A minibinder for the molybdopterin synthase sulfur carrier subunit

The chemical problem at this site is how to cover a patch of aromatic and aliphatic side chains while accommodating the exposed loop backbone and charged residues around it. Nonpolar surface is favorable to bury, but polar groups that lose their water need new partners. The target is the molybdopterin synthase sulfur carrier subunit from Gammaproteobacteria, and the binder is a 94-residue miniprotein.

Target sequence: MIDILYFARFRERLGVEREQVALSTPQQTVAMLMAELAERGDNWADIFKGTHQVLVAVNQEIVKPDSELNDGDEVGFFPPVTGG

Starting binder: QKNKKEQEKLRGKRLLIVAIRRASKSFIRRLHRRLRSIAKELNNDDDDLILHLYALPDDDDDDNADITILAISKSEKKLSRAERAIERAIRRLQ

Predicted complex (target, then binder):
């Protein structure tokens, strides 16, 4: 199980601040998680299909998209902080 | 690919979050100015520390917003210093 936290306008648009999900595979990556969230459709698709800029952290560290997720991880999604 | 560039630029840095509920618009403006000052002071000639403020208006209260402050740095020491400076600023501005 992992915790997902949505911040700022993502929290508002999704109507969810936090949710817990099961790992979809033993070697699930951040990129796979984002694709799976986009598959929910609606506002998840808008945010995670790449029309929005998304910053992602795992356990309070900014990581590569191919980083693997582990049981008990906390994943945070934020709007961009740079570029304007 | 702006998303990929920002993620790659910040990769490996750690973050700290400070949340404030129901902040007034004047408080938000003053805090934002203070955050820029804090970042300048703690960075010196370094651009490692980023302090960013997100504001979300409350649907039930147009005069107030929930705030998230995100501090990002490769230095845990700098994050601790930023946290204390942010907390001091919040106390003085309230």

Every structure and binding effect described here is predicted by computation, not measured. Each trial mutates the best design so far, called the parent, and is compared with it.

Trial 1, Leu15His, gives a far poorer predicted binder. In the parent, Leu15 on the first strand lies against target Ala57, Gln60 and Phe78, and its backbone hydrogen bonds to that of Gln60. The variant cannot be placed reliably on the target, probably because a polar imidazole is a poor substitute for leucine on this largely nonpolar surface.

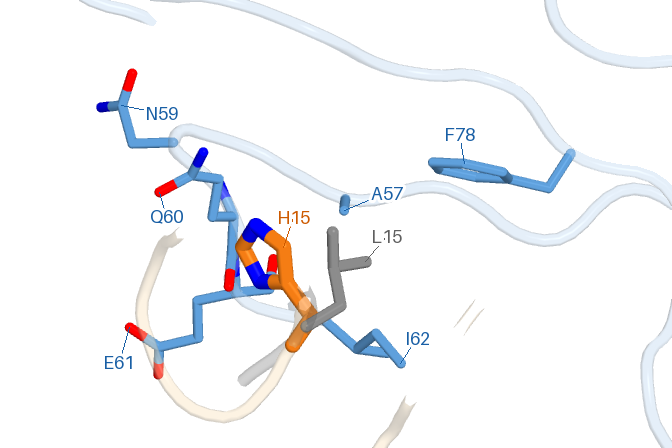
Leu15His, overlaid on the parent's pose near target Ala57, Gln60 and Phe78, with the old side chain gray, the new one orange and target residues blue. In every panel, a dashed line is a polar contact in that particular model; some don't hold up in repeat predictions, and the text doesn't count them.

Trial 2, Glu6Gln/Arg14Lys/Tyr54Asn, ranks far worse and yields no dependable complex. The parent's Glu6, on the first helix, hydrogen bonds to target Val81 and Thr82, while binder Arg14 only grazes the surface. Tyr54, on the binder's second strand, covers target Ala8, Phe78 and Pro79. Losing that ring is the largest chemical change, though this trial cannot separate the mutations.

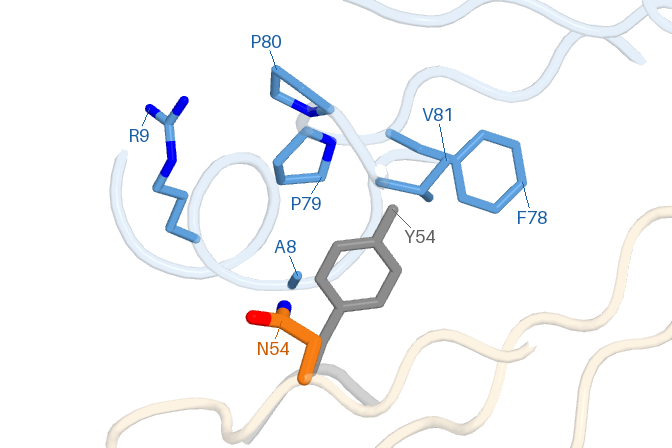
Tyr54Asn, overlaid on the parent's pose near target Ala8, Phe78 and Pro79.

In trial 3, Gln7Glu/Ala55Val/Leu56Val/Ile72Ala makes predicted binding much weaker, and the binder's position becomes uncertain. The parent's Gln7 hydrogen bonds to the backbone of target Val56 and Val63, and its Ile72, on the third strand, touches target Ile62 and Val81. Glutamate lacks the amide's hydrogen bond donor and alanine removes nonpolar bulk, so either could contribute.

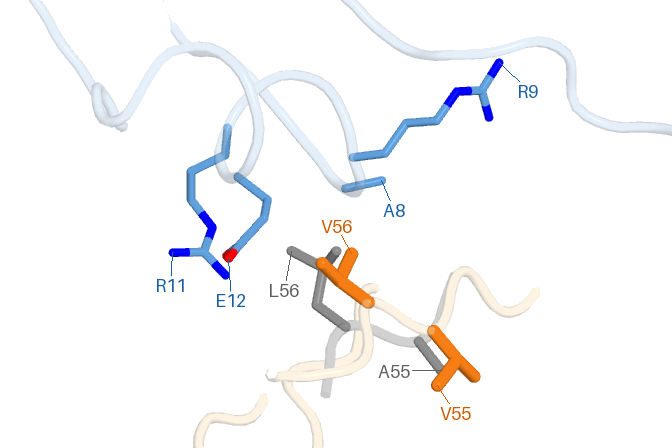
Leu56Val and Ala55Val beside target Ala8, Arg9, Arg11 and Glu12.

Trial 4, Glu6Asn/Gln7Ile/Tyr54Trp, is expected to be a much weaker binder. No convincing pose emerges. Isoleucine cannot make the side-chain hydrogen bonds of binder Gln7, asparagine has less reach than Glu6, and tryptophan may be too large for the tyrosine's place beside target Pro79. Their separate effects are unknown.

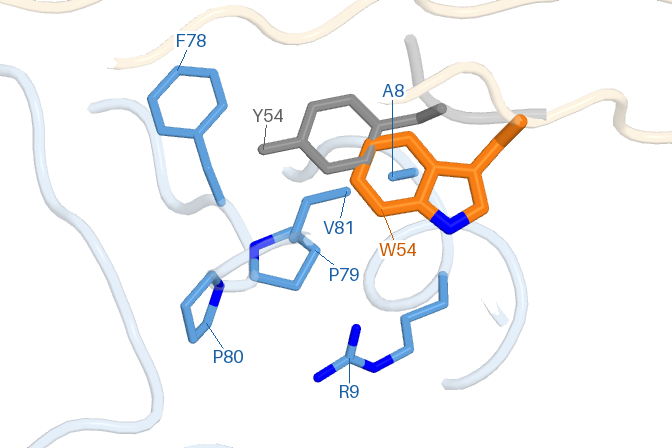
Tyr54Trp beside target Ala8, Phe78 and Pro79.

Trial 5 combines Glu6Ile/Leu15Ser/His52Leu/Leu70Ile and ranks far worse, with no well-defined docking. In the parent, Leu15 and Leu70 both touch target Phe78, while binder Glu6 and His52 hydrogen bond to the backbone of target Val81. The set plausibly both thins the cover over Phe78 and strips that backbone of partners. The starting design remains the parent.

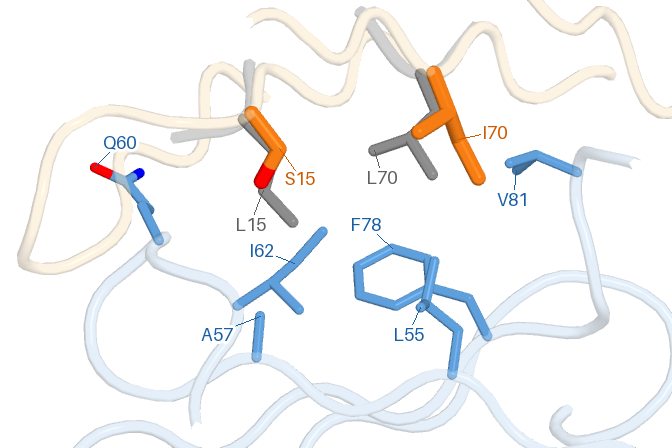
Leu15Ser and Leu70Ile, overlaid on the parent's pose near target Ala57, Ile62 and Phe78.

Trial 6, Ala19Glu, is a better predicted binder. Alanine at this first-strand position makes no consistent contact, whereas glutamate reaches target Arg11 and forms a salt bridge. Binder Asp66 gives up its own bridge to that arginine, and binder Leu56 loses touch with target Glu12. The arginine thus changes partners, which suggests that position 19 is the better place from which to offer a carboxylate. Glu19 is carried forward.

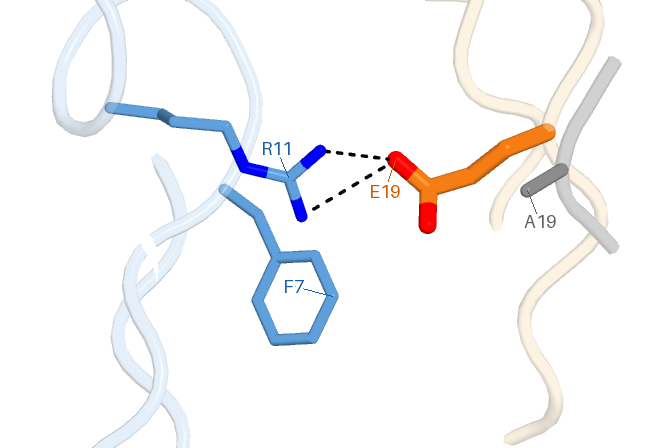
Ala19Glu beside target Phe7 and Arg11.

With Glu6Lys/Leu10Val/Asp59Leu/Leu70Ile in trial 7, predicted binding is far weaker and the complex is poorly defined. The parent's Leu10 rests on target Ile62 and its Leu70 on target Phe78, while its Glu6 and Asp59 now make little or no contact. Beta-branched replacements may fit less well than the leucines, although the charge changes could also matter.

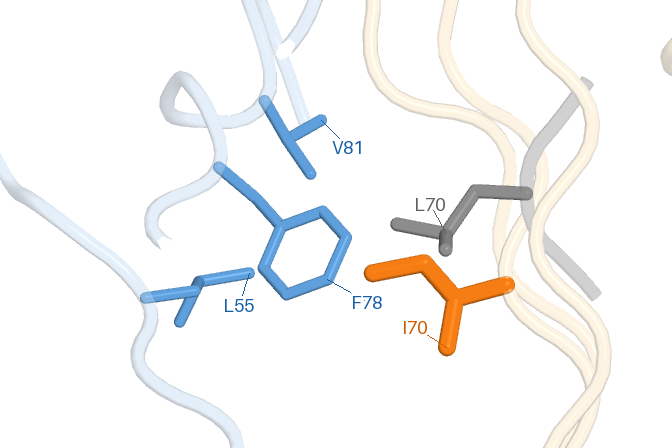
Leu70Ile beside target Leu55, Phe78 and Val81.

Trial 8, Gln7Asn/Leu53Met/Leu56Val, ranks better. In this parent Gln7 only brushes the target, and the shorter asparagine places its amide to hydrogen bond with the backbone of target Val54. Binder Val56 keeps the leucine's contacts with target Ala8 and Arg9 and regains Glu12, while binder Met53 makes no lasting contact. The new hydrogen bond is an attractive explanation, but it is not tested alone. All three mutations pass into the parent.

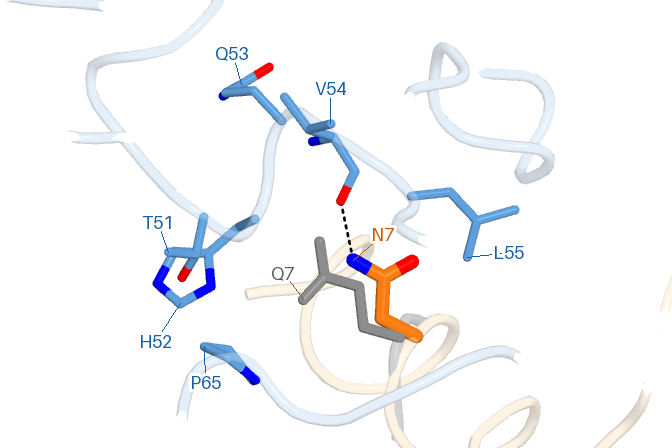
Gln7Asn beside target His52, Val54 and Leu55.

Trial 9, Leu15His/Ile17Leu/Val56Asn, produces a much poorer predicted binder that finds no settled position. The parent's Ile17 lies against target Phe7 and Phe78, next to binder Leu15, so the set reshapes the packing on these rings and also puts an amide near target Ala8. Leu15His was damaging alone and may be enough to explain the result.

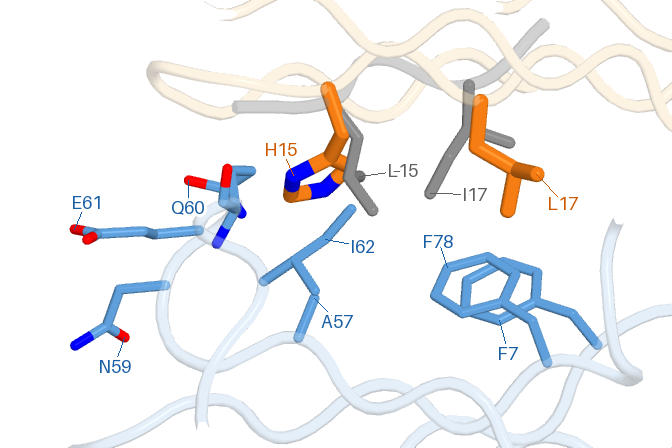
Leu15His and Ile17Leu, overlaid on the parent's pose near target Phe7, Ala57 and Phe78.

In trial 10, Arg11Tyr/Tyr54Phe/Asp59Asn leaves predicted binding about the same, and the parent is retained. Binder Phe54 still meets target Ala8 and Pro79, but loses the Phe78 contact and the hydrogen bond to the Pro79 backbone. In the binder's loops, Tyr11 adds contact with target Val63, and Asn59 removes a negative charge near target Glu12. Either the hydroxyl at position 54 matters little, or the other mutations offset its loss.

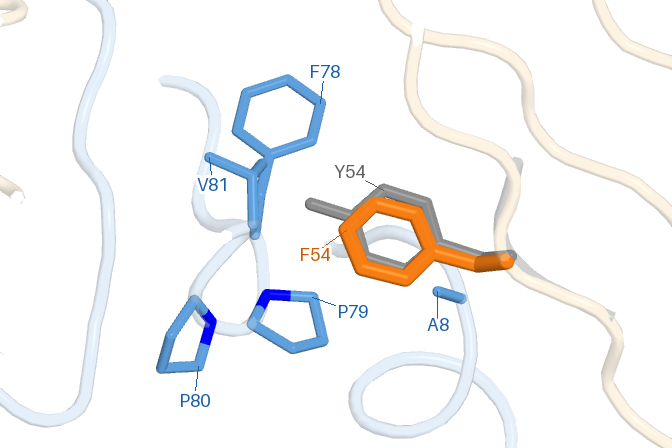
Tyr54Phe beside target Ala8, Phe78 and Pro79.

Trial 11, Tyr54Val alone, ranks far worse. Valine reaches only target Ala8, giving up Phe78, Pro79 and the backbone hydrogen bond. The loss spreads: binder Asn7 no longer bonds to target Val54, binder Leu15 leaves target Ala57 and Ile62, and binder Arg11 comes close to the like charge of target Lys64. Being nonpolar is apparently insufficient here, and the ring's reach may help seat the rest of the interface.

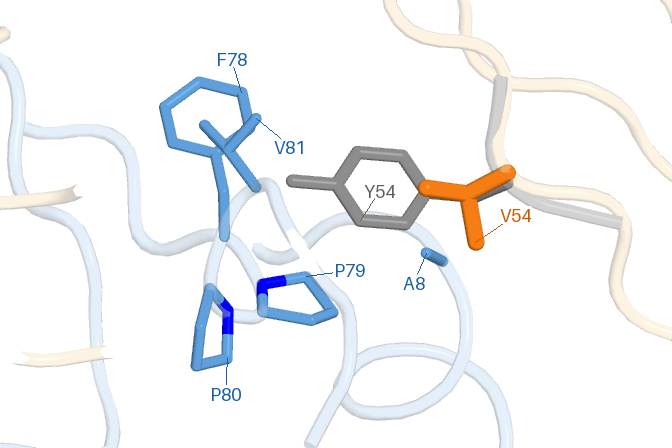
Tyr54Val beside target Ala8, Phe78 and Pro79.

Trial 12, Asn3Phe/Glu19Ile/Tyr54Met, is expected to be a far weaker binder, and its pose is unreliable. Each mutation removes a polar group that the parent uses: Asn3 hydrogen bonds to target Thr82, Glu19 pairs with target Arg11, and Tyr54 bonds to target Pro79. Methionine also trades a flat ring for a flexible chain. Any of these could contribute.

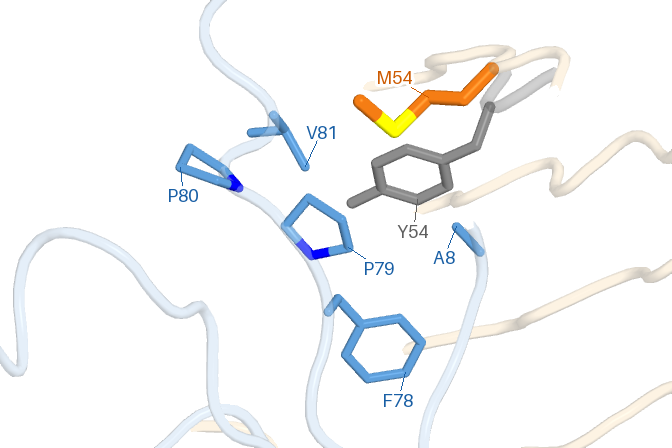
Tyr54Met, overlaid on the parent's pose near target Ala8, Phe78 and Pro79.

In trial 13, Arg14Tyr makes predicted binding much weaker. The parent's Arg14, on the first strand, leans on target Gln60, and the variant has no clear binding mode. Losing a positive charge near target Glu61 might matter, but the parent shows no salt bridge there, and the contacts do not explain so large an effect.

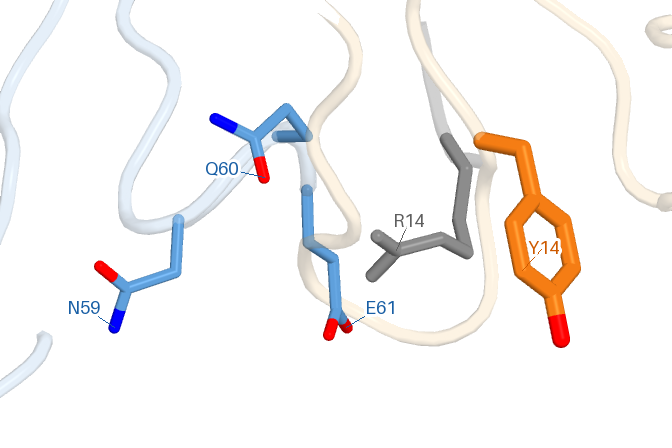
Arg14Tyr, overlaid on the parent's pose near target Asn59, Gln60 and Glu61.

Trial 14, Arg11Tyr/Arg21Asn/Ser37Arg/Ser80Arg, gives a better predicted binder. Binder Arg11 lies against target Lys64, and tyrosine keeps that contact, extends it to Val63 and removes a positive charge beside the lysine. The other positions, in a loop and the second and third helices, make no persistent target contact before or after. Tyr11 is the visible interface change, but it also appeared in trial 10 without a net gain, so the credit stays with the set. All four mutations are kept.

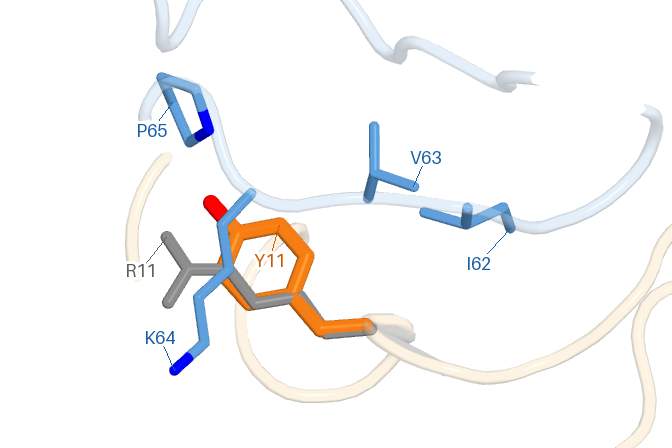
Arg11Tyr beside target Val63 and Lys64.

Trial 15, Asn7Ile/Tyr11Glu/Arg14Leu/Ile17Val, ranks far worse and gives no trustworthy complex. It removes the amide that bonds to target Val54 and the ring over target Val63 and Lys64, replaces binder Arg14, and shortens the side chain against target Phe7 and Phe78. Several losses may add together.

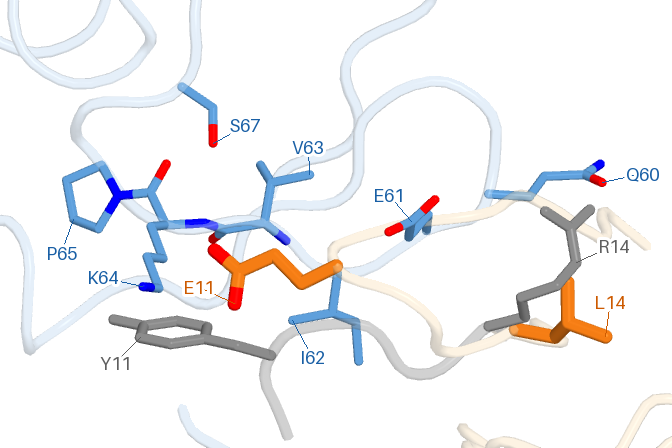
Tyr11Glu and Arg14Leu, overlaid on the parent's pose near target Gln60, Glu61, Val63 and Lys64.

With Leu10Arg in trial 16, predicted binding is far weaker. The leucine, on the first helix, nestles against target Leu55 and Ile62, whereas arginine only skims target Glu61. The binder shifts, and its Asn3, Lys4 and Asn7 lose their contacts with target Pro80, His52 and Val54, respectively. A new salt bridge from binder Arg14 to target Glu61 does not compensate. The likely cause is that a charged group cannot occupy the leucine's nonpolar seat, which dislodges the helix.

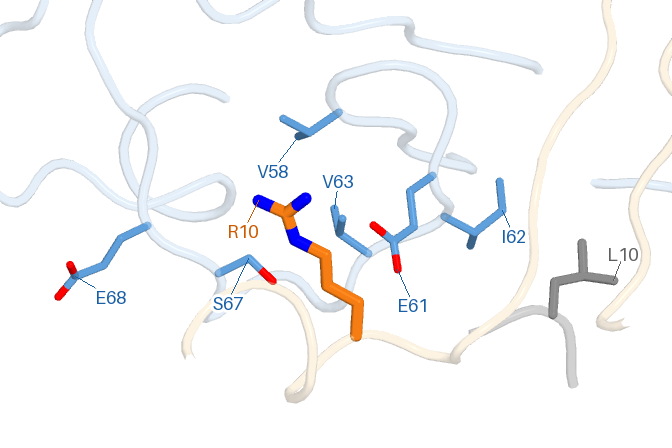
Leu10Arg, with the parent overlaid on the variant's pose, near target Glu61, Ile62 and Val63.

Trial 17, Tyr54Asn on its own, is a much poorer predicted binder. Like valine, asparagine retains only target Ala8, and binder Leu15 again loses packing, here against target Ala57, Gln60 and Ile62. That a small polar and a small nonpolar residue behave alike points to the missing ring as the cause.

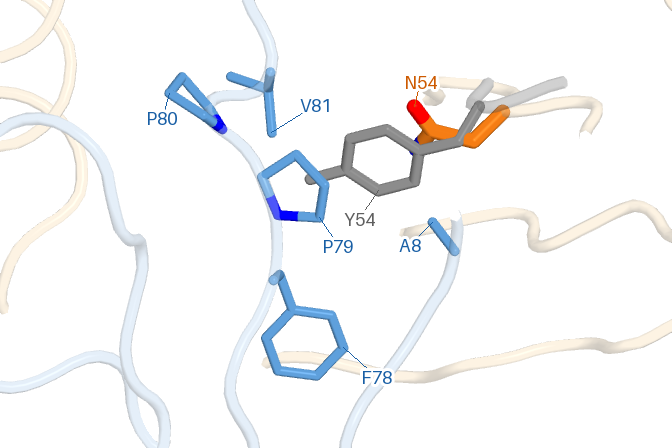
Tyr54Asn beside target Ala8, Phe78 and Pro79.

The best design is that of trial 14, which carries Gln7Asn/Arg11Tyr/Ala19Glu/Arg21Asn/Ser37Arg/Leu53Met/Leu56Val/Ser80Arg. It ranks far better than the start, and its interface is predicted with confidence.

Final binder: QKNKKENEKLYGKRLLIVEINRASKSFIRRLHRRLRRIAKELNNDDDDLILHMYAVPDDDDDDNADITILAISKSEKKLRRAERAIERAIRRLQ

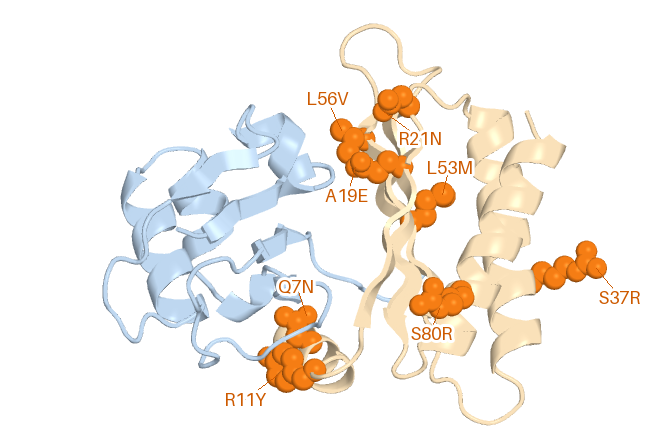
The final complex, with the target pale blue, the binder pale orange and side chains that differ from the start as orange spheres.

The predictions favor a binder with an aliphatic center: Leu10 against target Leu55 and Ile62, and Leu15 against target Ala57, Ile62 and Phe78. Binder Ile17, Leu70 and Ile72 complete this surface, though none is tested alone, and the backbone of binder Gly12, Lys13 and Leu15 pairs with that of target Ile62 and Gln60. At binder position 54 they favor an aromatic ring that spans target Ala8 and Pro79. Tyrosine serves, phenylalanine is tolerated in one combination, and tryptophan and methionine appear only in sets that rank far worse.

Around that center, the clearest predicted gain is a carboxylate at binder position 19 facing target Arg11. A short amide at 7 for the target's Val54 backbone, tyrosine at 11 over target Val63 and Lys64, and valine at 56 are favored as members of larger sets. The predictions argue against charge or polarity in place of binder Leu10 or Leu15, a small side chain at 54, and tyrosine in place of Arg14.